Biochemist: The target is a globin domain-containing protein from Streptomycetaceae: MTADISLIRSSFAAVQPHSSQVTEYFYDHLFTHNPGVRPLFAAHLDEQRDRLWAALGALVANLENTDTLTGMLQNLGRRHAGYGALAEHYPAVGTSLIAALRHCAGDAWTPAVEESWTAVYGVISSTMVAAGEAAQS

The starting nanobody, numbered sequentially along its chain, is: QLQLVESGGGLVQAGGSMRLSCAASGSILLYKMGWHRQAPGKQRELVAAINLLRTFYDDSVKGRFTISRDNTKNTVYLQMNSLKVEDTAVYYCAREEYSFTGNRLYWGQGTQVTVSS

In silico complex, binder last:
């Protein structure tokens, strides 16, 4: 396991007892800073918060299993494009995700942790965007 | 401060092979690493790239060039086979860093590849 993946997994484990707070902070931050994306989401977020957390856990668990990770991200990207997600939405989602993780990790969140999560989000988002665009063409 | 140092360039006959290396002073695992080239009088163009999940190739080099990496050495490679005169260029290593407002590219200094007929 590389140091970058170790930082992702250790920081995710540190926030795992706070999963409800992470997902609540995420949606609050996202909709406060990007009210225009609200219609893409369900009126009640309980199920979406659970799905978000489960998806994050699965992605983190598979960072060293590239075939599985690719398939998961392609499926997620196709599904989100079907709901109306566009490439331009992914930076806002990523910003709010990082903010939520940082908030809930507290002193465990270092510049190296943030750099690693930002880089992973770049891989996640580019893979999902590409799959969504291919499905919509 | 990230540093990218290319090596392995030089003169080669058409049909020959050459391997370029790019040593990074920091981690490459989670980043999109790429080889770009710039021929005289032309714009710099992406040749090949690699990230955590996939490799990408320009159509002009598919089947002839292979990008690879060694994450423990933070080094990216470009194996160039069946070289053509048209492959003559300065080859640059780049690390593409995701940013929520747009991606940033960090460049090496470049290595000359000259393919003679």
């Amino acid at each position: 396991m590389t140091a970058d993946i170790s930082l992702i997994r250790s920081s995710f484990a540190a926030v795992q007892p706070h999963s409800s707070q992470v997902t609540e902070y995420f949606y609050d931050h996202l909709f406060t800073h990007n009210p225009g994306v609200r219609p893409l989401f369900a009126a009640h977020l309980d199920e979406q918060r659970d799905r978000l957390w489960a998806a994050l856990g699965a992605l983190v668990a598979n960072l060293e299993n590239t075939d599985t990770l690719t398939g998961m991200l392609q499926n997620l990207g196709r599904r989100h494009a079907g709901y109306g997600a566009l490439a331009e939405h992914y930076p806002a989602v990523g910003t709010s995700l990082i903010a939520a993780l940082r908030h809930c990790a507290g002193d465990a969140w270092t510049p190296a942790v943030e750099e690693s999560w930002t880089a992973v989000y770049g891989v996640i988002s580019s893979t999902m965007v590409a799959a969504g665009e291919a499905a919509q063409s | 401060q990230l540093q990218l140092v290319e090596s392995g360039g030089g003169l080669v006959q058409a049909g020959g092979s050459m391997r370029l290396s790019c040593a990074a002073s920091g981690s490459i695992l989670l980043y999109k690493m790429g080889w770009h080239r710039q021929a005289p009088g032309k714009q710099r163009e992406l040749v090949a790239a690699i990230n955590l999940l996939r490799t990408f190739y320009d159509d002009s080099v598919k089947g002839r060039f292979t990008i690879s990496r060694d994450n423990t050495k933070n080094t990216v490679y470009l194996q160039m086979n069946s070289l053509k005169v048209e492959d003559t260029a300065v080859y640059y290593c780049a690390r593409e860093e995701y940013s929520f407002t747009g991606n940033r590219l960090y460049w090496g200094q470049g290595t000359q590849v000259t393919v003679s007929s």

Structural biologist: Every structure and outcome here is a model prediction, not an experimental result.

Biochemist: The first mutant combines Y31N and F100W. Binder Tyr31 hydrogen-bonds to target Glu115 and touches Ala119, while binder Phe100 nestles among target Pro91, Gly94, Thr95, Ile98, Thr118 and Tyr121. Would binding be unaffected?

Structural biologist: No, predicted binding drops sharply, and no reliable pose emerges. Losing the tyrosine or enlarging the ring could be responsible.

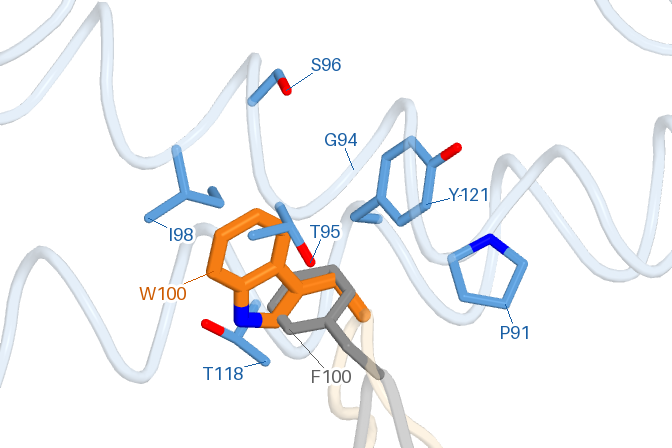
F100W overlaid on the earlier pose near target Pro91, Ile98 and Tyr121, with the old side chain gray, the new one orange and the target blue. Only one of the repeated predictions is pictured each time, with dashes for its possible hydrogen bonds; the description keeps to bonds found in a majority of the models.

Biochemist: F100L alone puts leucine into that same patch. Is it worth pursuing?

Structural biologist: Not for predicted binding, which is about unchanged. Leucine keeps only target Gly94, Thr95 and Tyr121, though rearranged CDR1 contacts may compensate.

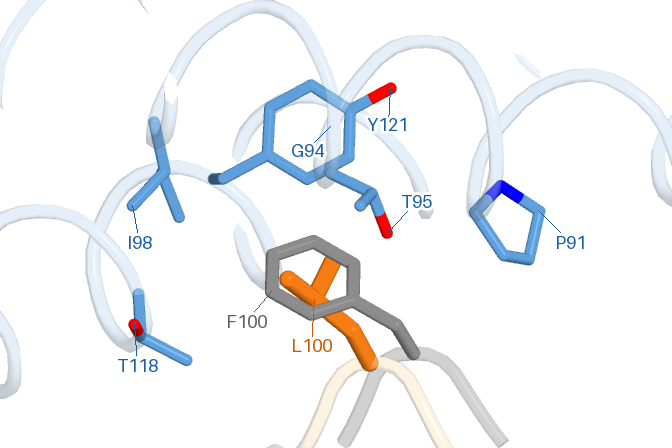
F100L beside target Gly94, Thr95 and Tyr121.

Biochemist: Take R54I with E97R. Binder Arg54, in CDR2, has no stable partner, and Glu97, in CDR3, sits near the target's Glu115. Is this an improvement on the starting design?

Structural biologist: Yes, a predicted improvement, and it becomes the current lead. Ile54 rests against target Thr127, and Arg97 forms a salt bridge with Glu115. Turning repulsion into attraction plausibly helps, as may the added packing, but their contributions cannot be separated.

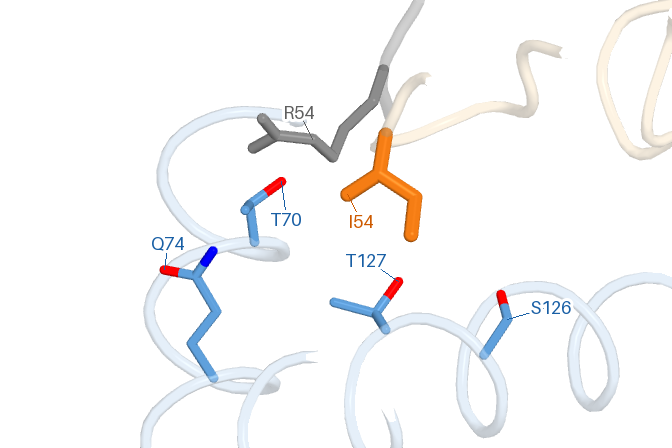
R54I near target Ser126 and Thr127.

Biochemist: In this lead, binder Phe100 keeps its original neighbors. Would F100L leave binding unaffected here?

Structural biologist: No, modelled binding drops. Leucine again loses target Pro91, Ile98 and Thr118, now with no gains elsewhere. The cost of an edit apparently depends on the rest of the binder.

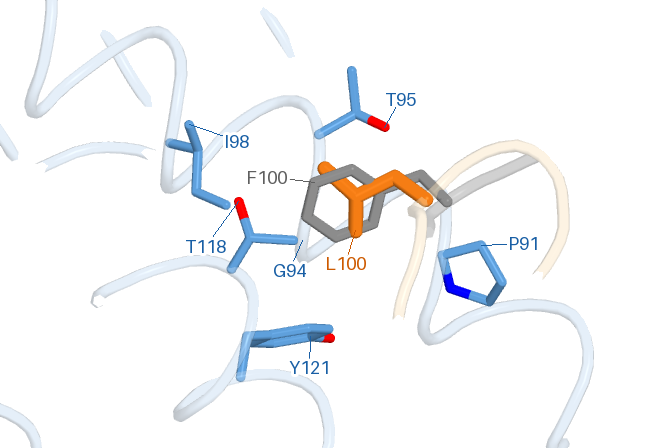
F100L among target Pro91, Ile98 and Thr118.

Biochemist: Is F100S, which replaces that ring with a small hydroxyl side chain, worth pursuing?

Structural biologist: Not for binding, which is predicted to be about the same, so Phe100 stays. Serine hydrogen-bonds to target Thr95, and binder Leu53 picks up target Thr70. These may offset the lost packing, whereas leucine's side chain offers no such bond.

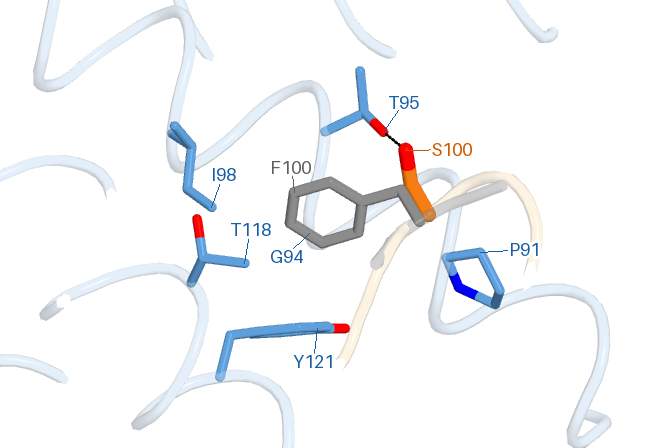
F100S near target Thr95 and Tyr121.

Biochemist: Binder Asn51, in CDR2, touches target Val123 and hydrogen-bonds to Ser126. Does N51S improve on the current lead?

Structural biologist: No, it is a large predicted step backward. Serine makes no lasting target contact, probably because it is too short to reach where the amide does.

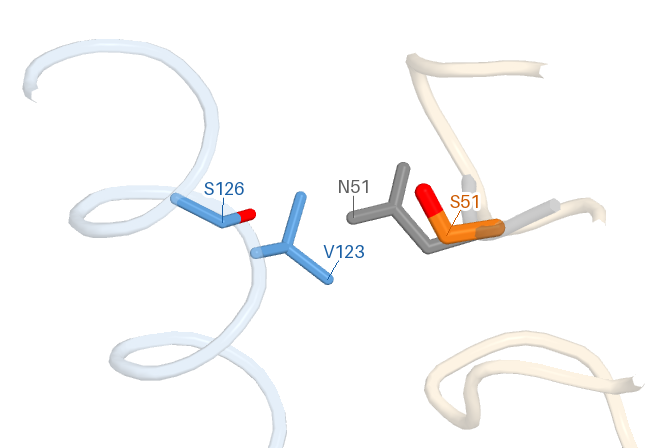
N51S beside target Val123 and Ser126.

Biochemist: Binder Ser27 grazes target Thr2, and binder Leu52 lies against target Thr66 and Val123. Would S27T with L52F leave binding as it is?

Structural biologist: No, it is expected to fall. Thr27 meets Thr2, and Phe52 trades Thr66 for target Leu69, but binder Leu53 loses target Thr127. The bulkier ring may disturb its neighbor, though neither edit is seen alone.

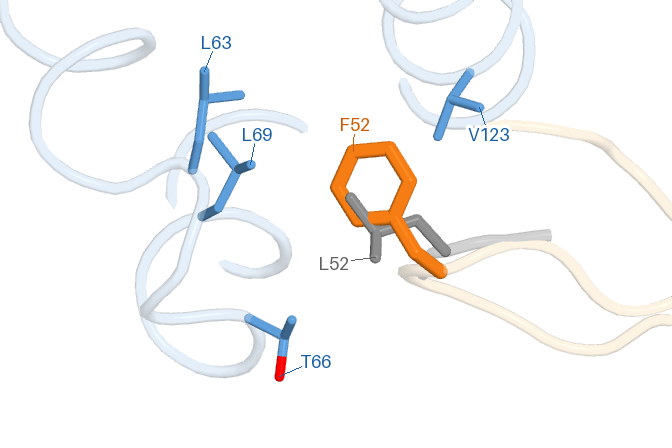
L52F near target Thr66, Leu69 and Val123.

Biochemist: Binder Leu53 spans target Thr66, Leu69, Val123 and Thr127, while binder Tyr98 covers target Thr118, Tyr121 and Gly122. Is L53T with Y98Q worth pursuing?

Structural biologist: No, it is predicted to bind far worse. Thr53 keeps Thr66 and hydrogen-bonds to target Thr70, while Gln98 only skims the surface. The new bond probably cannot repay the nonpolar packing lost at two sites.

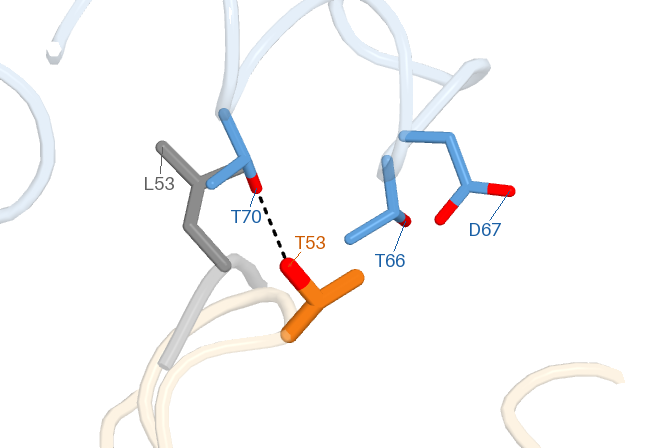
L53T near target Thr66 and Thr70, with the old binder overlaid on the new pose.

Biochemist: Binder Leu30, in CDR1, contacts target Ala3, Asp4, Ile5 and Val120, and binder Phe100 occupies its usual patch. Is L30K with F100M an improvement?

Structural biologist: No, the prediction is far worse, with no trustworthy pose to inspect. Placing a charge in a largely nonpolar site could be costly, but the methionine may contribute too.

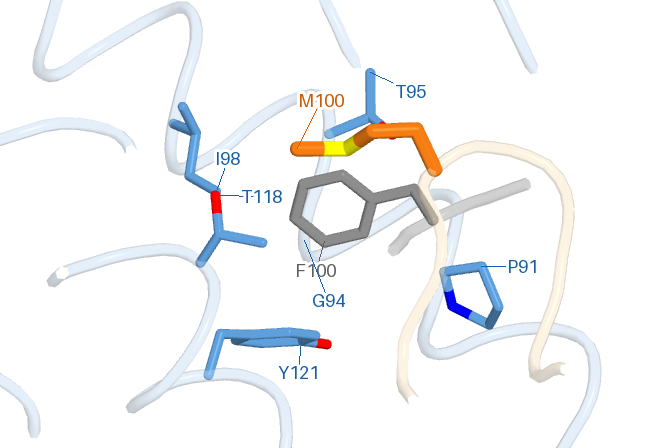
F100M with target Pro91, Ile98 and Tyr121.

Biochemist: S27D with L30Q changes that same leucine, plus the serine grazing target Thr2. Is binding unaffected?

Structural biologist: No, computed binding falls steeply. Asp27 finds no stable partner, Gln30 reaches only target Thr2 and Ala3, and binder Tyr31 loses its hydrogen bonds. Leucine may be what seats CDR1, although the added negative charge could also hurt.

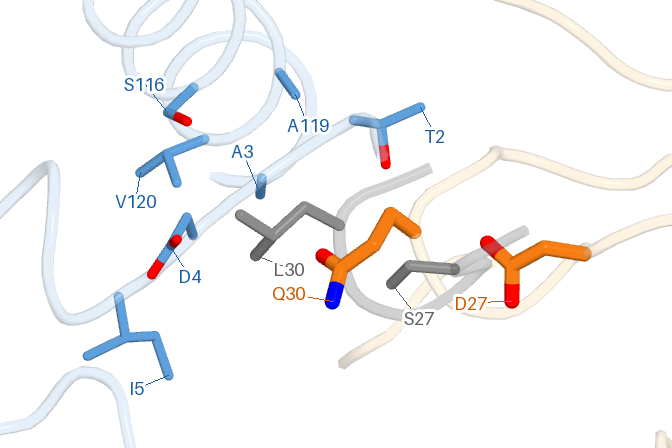
L30Q and S27D near target Thr2, Ala3, Asp4 and Val120.

Biochemist: Consider Y31L, I54Q and Y98Q. Binder Tyr31 hydrogen-bonds to the target's Glu115 and Ala3 backbone, Ile54 touches target Thr127, and Tyr98 lies over target Gly122 and its neighbors. Is this worth pursuing?

Structural biologist: No, predicted binding is much weaker. Gln54 gains hydrogen bonds to target Ser126 and the Thr127 backbone, but Leu31 and Gln98 hardly engage. Losing both tyrosines likely outweighs that gain.

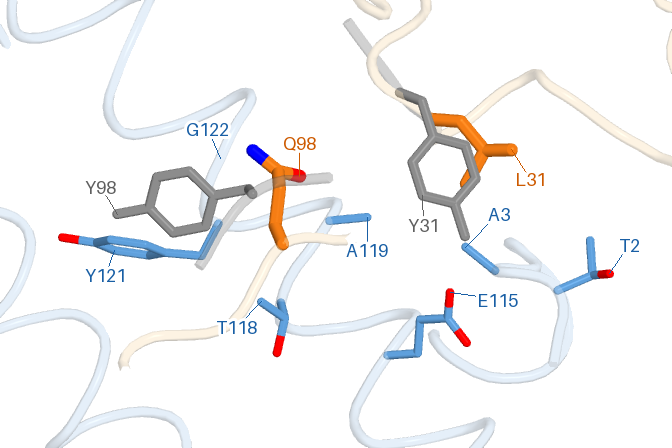
Y98Q and Y31L near target Ala3, Glu115, Thr118 and Gly122.

Biochemist: L53I just moves a branch on the leucine bridging target Thr66, Leu69, Val123 and Thr127. Does it beat the current lead?

Structural biologist: No, it is a predicted step backward. Isoleucine exchanges Thr66 for target Thr70, and binder Leu52 loses Thr66 as well. Shape seems to matter here beyond hydrophobicity.

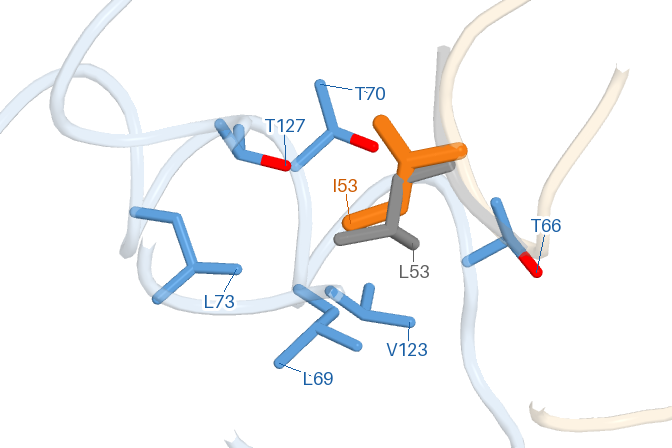
L53I among target Thr66, Leu69, Thr70 and Val123.

Biochemist: N51Y with Y98H replaces the amide bonded to target Ser126 and the ring on target Thr118, Tyr121 and Gly122. Would binding stay the same?

Structural biologist: No, it is predicted to drop greatly. Tyr51 touches target Ser126 and Thr127 without the hydrogen bond, His98 loses Tyr121, and the pose shifts, rearranging CDR1 contacts. Tyrosine may be too large for the asparagine's place.

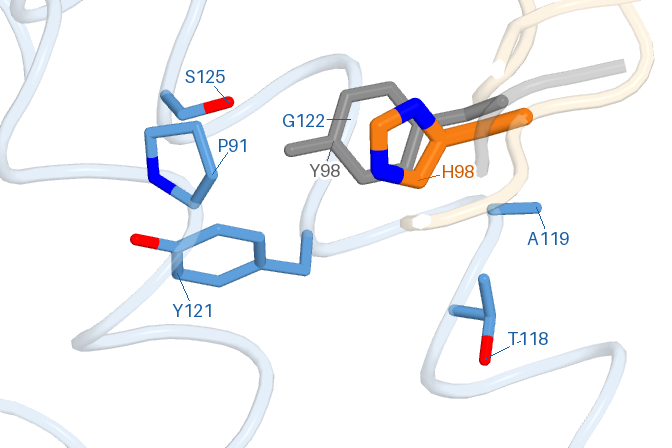
Y98H near target Thr118, Tyr121 and Gly122.

Biochemist: N51D, I54R and F100L alter the residues on target Ser126, Thr127 and the Ile98 patch, respectively. Is that mutant worth pursuing?

Structural biologist: No, modelled binding is worse. Asp51 and Arg54 make only glancing contacts, and Leu100 covers less of the patch. F100L already hurts this lead alone, so the others' share is unclear, though aspartate lacks the amide's hydrogen-bond donor.

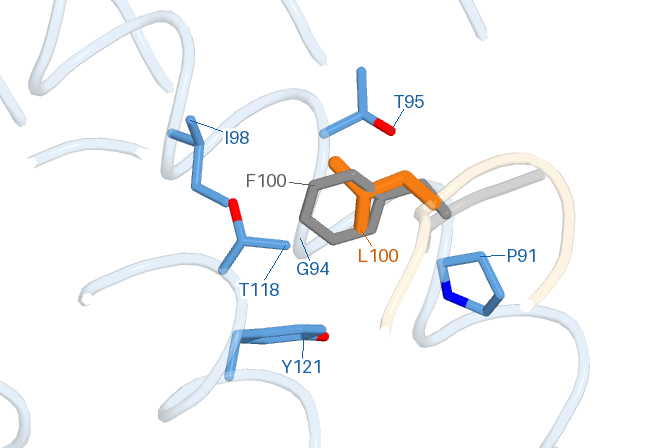
F100L beside target Gly94, Thr95 and Ile98.

Biochemist: Now L29Y, R95S and S99R. Binder Leu29 touches target Ile5, while binder Arg95 and Ser99, in CDR3, have no persistent target contacts. Is this an improvement?

Structural biologist: Yes, predicted binding improves, and all three edits enter the current lead. Tyr29 lies against target Thr2 and Ile5 and hydrogen-bonds to the Leu63 backbone. Binder Ser95 stays uninvolved, and Arg99 brushes target Thr118. Binder Arg97 gains a salt bridge to target Asp4, while some CDR1 contacts with target Ala3 disappear. Tyrosine's reach and hydroxyl offer a plausible explanation, but the edits come together.

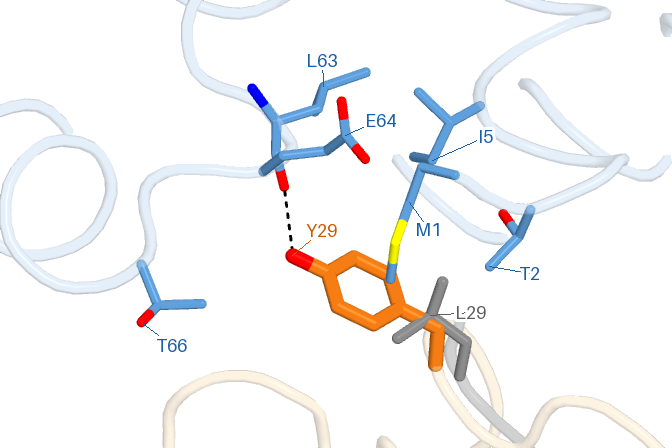
L29Y near target Thr2, Ile5 and Leu63.

Biochemist: Would Y29P, replacing that tyrosine on target Thr2, Ile5 and Leu63, leave binding unaffected?

Structural biologist: No, expected binding drops sharply. Proline retains only Thr2. That suggests the tyrosine's contacts matter, although proline may also distort the loop.

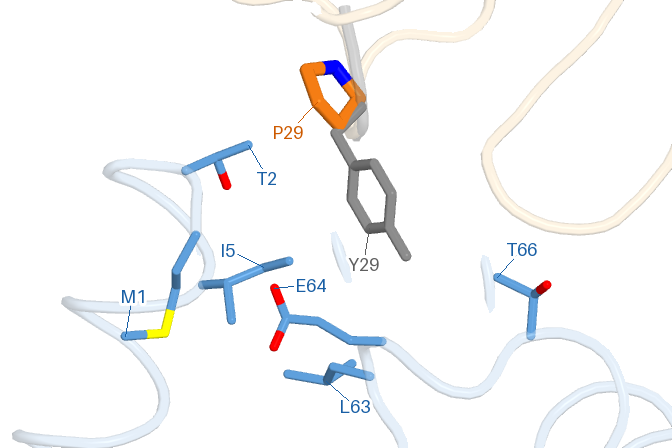
Y29P beside target Thr2, Ile5 and Leu63.

Biochemist: Binder Asn51 bonds to target Ser126, Leu52 contacts target Thr66 and Val123, and Arg99 brushes target Thr118. Is N51Y with L52Y and R99H worth pursuing?

Structural biologist: No, it is predicted to bind far worse. Tyr51 hydrogen-bonds to the target backbone at Gly122 and Val123, Tyr52 adds target Leu69, and His99 has no regular partner. Meanwhile binder Leu53 loses target Leu69, Val123 and Thr127, so the two rings may crowd it out.

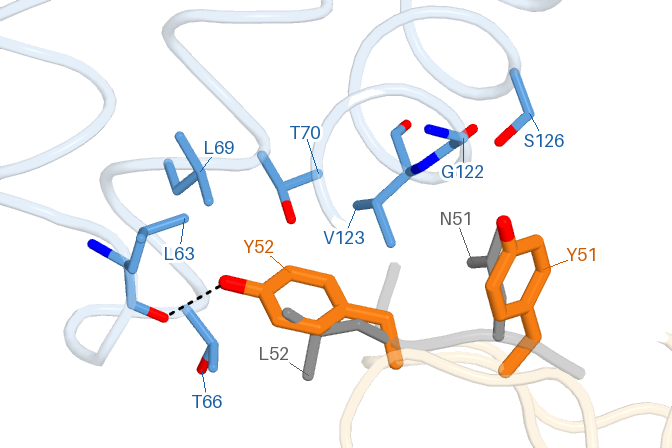
L52Y and N51Y near target Leu69, Gly122 and Val123.

Biochemist: Binder Glu96, in CDR3, makes no consistent target contact. Does E96Q improve on the current lead?

Structural biologist: Yes, it is a predicted improvement and is kept. Gln96 has no consistent contact either, so contacts do not explain the gain. Removing a negative charge might ease longer-range repulsion from acidic target residues.

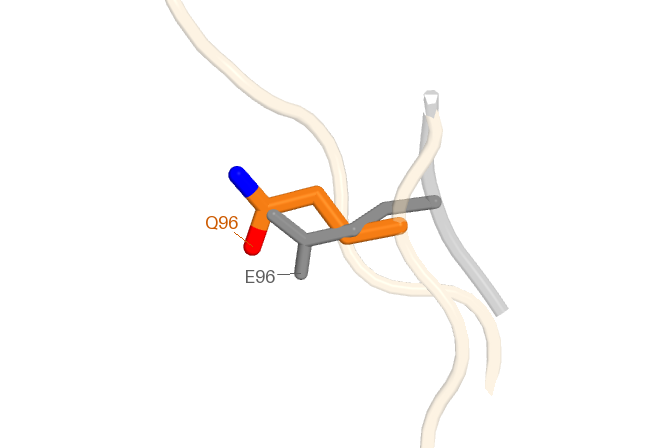
E96Q, with no target residue close enough to draw.

Biochemist: Which design is best overall?

Structural biologist: The one carrying L29Y, R54I, R95S, E96Q, E97R and S99R. It is predicted to bind far better than the start, with a confidently modelled interface: QLQLVESGGGLVQAGGSMRLSCAASGSIYLYKMGWHRQAPGKQRELVAAINLLITFYDDSVKGRFTISRDNTKNTVYLQMNSLKVEDTAVYYCASQRYRFTGNRLYWGQGTQVTVSS

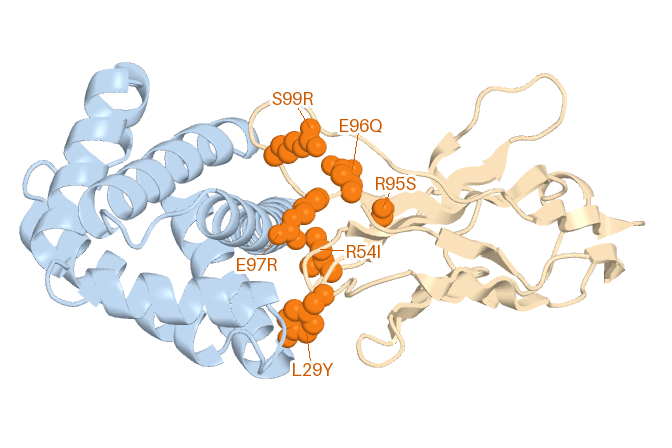
The final complex, with the target pale blue, the binder pale orange and side chains that differ from the start as orange spheres.

Biochemist: What does this target want from a binder?

Structural biologist: In CDR1, the predictions favor Tyr29 reaching the target's Leu63 backbone and nonpolar Leu30 against target Ala119 and Val120. In CDR2, they favor the Asn51 amide bonding to target Ser126, leucines at 52 and 53 across target Thr66 and Val123, and probably Ile54 on target Thr127.

In CDR3, they favor neutral Gln96 and positive Arg97 over glutamates, with Tyr98 lying over target Gly122. Binder Phe100 covers the patch around target Thr95, where a hydrogen-bonding serine does about as well and leucine is less dependable.

They disfavor shortening binder Asn51, branching close to the backbone at 53, and proline at 29. On the weaker evidence of combined edits, they also discourage bulky rings at 51 and 52, polar side chains at 30, and replacing the tyrosines at 31 and 98.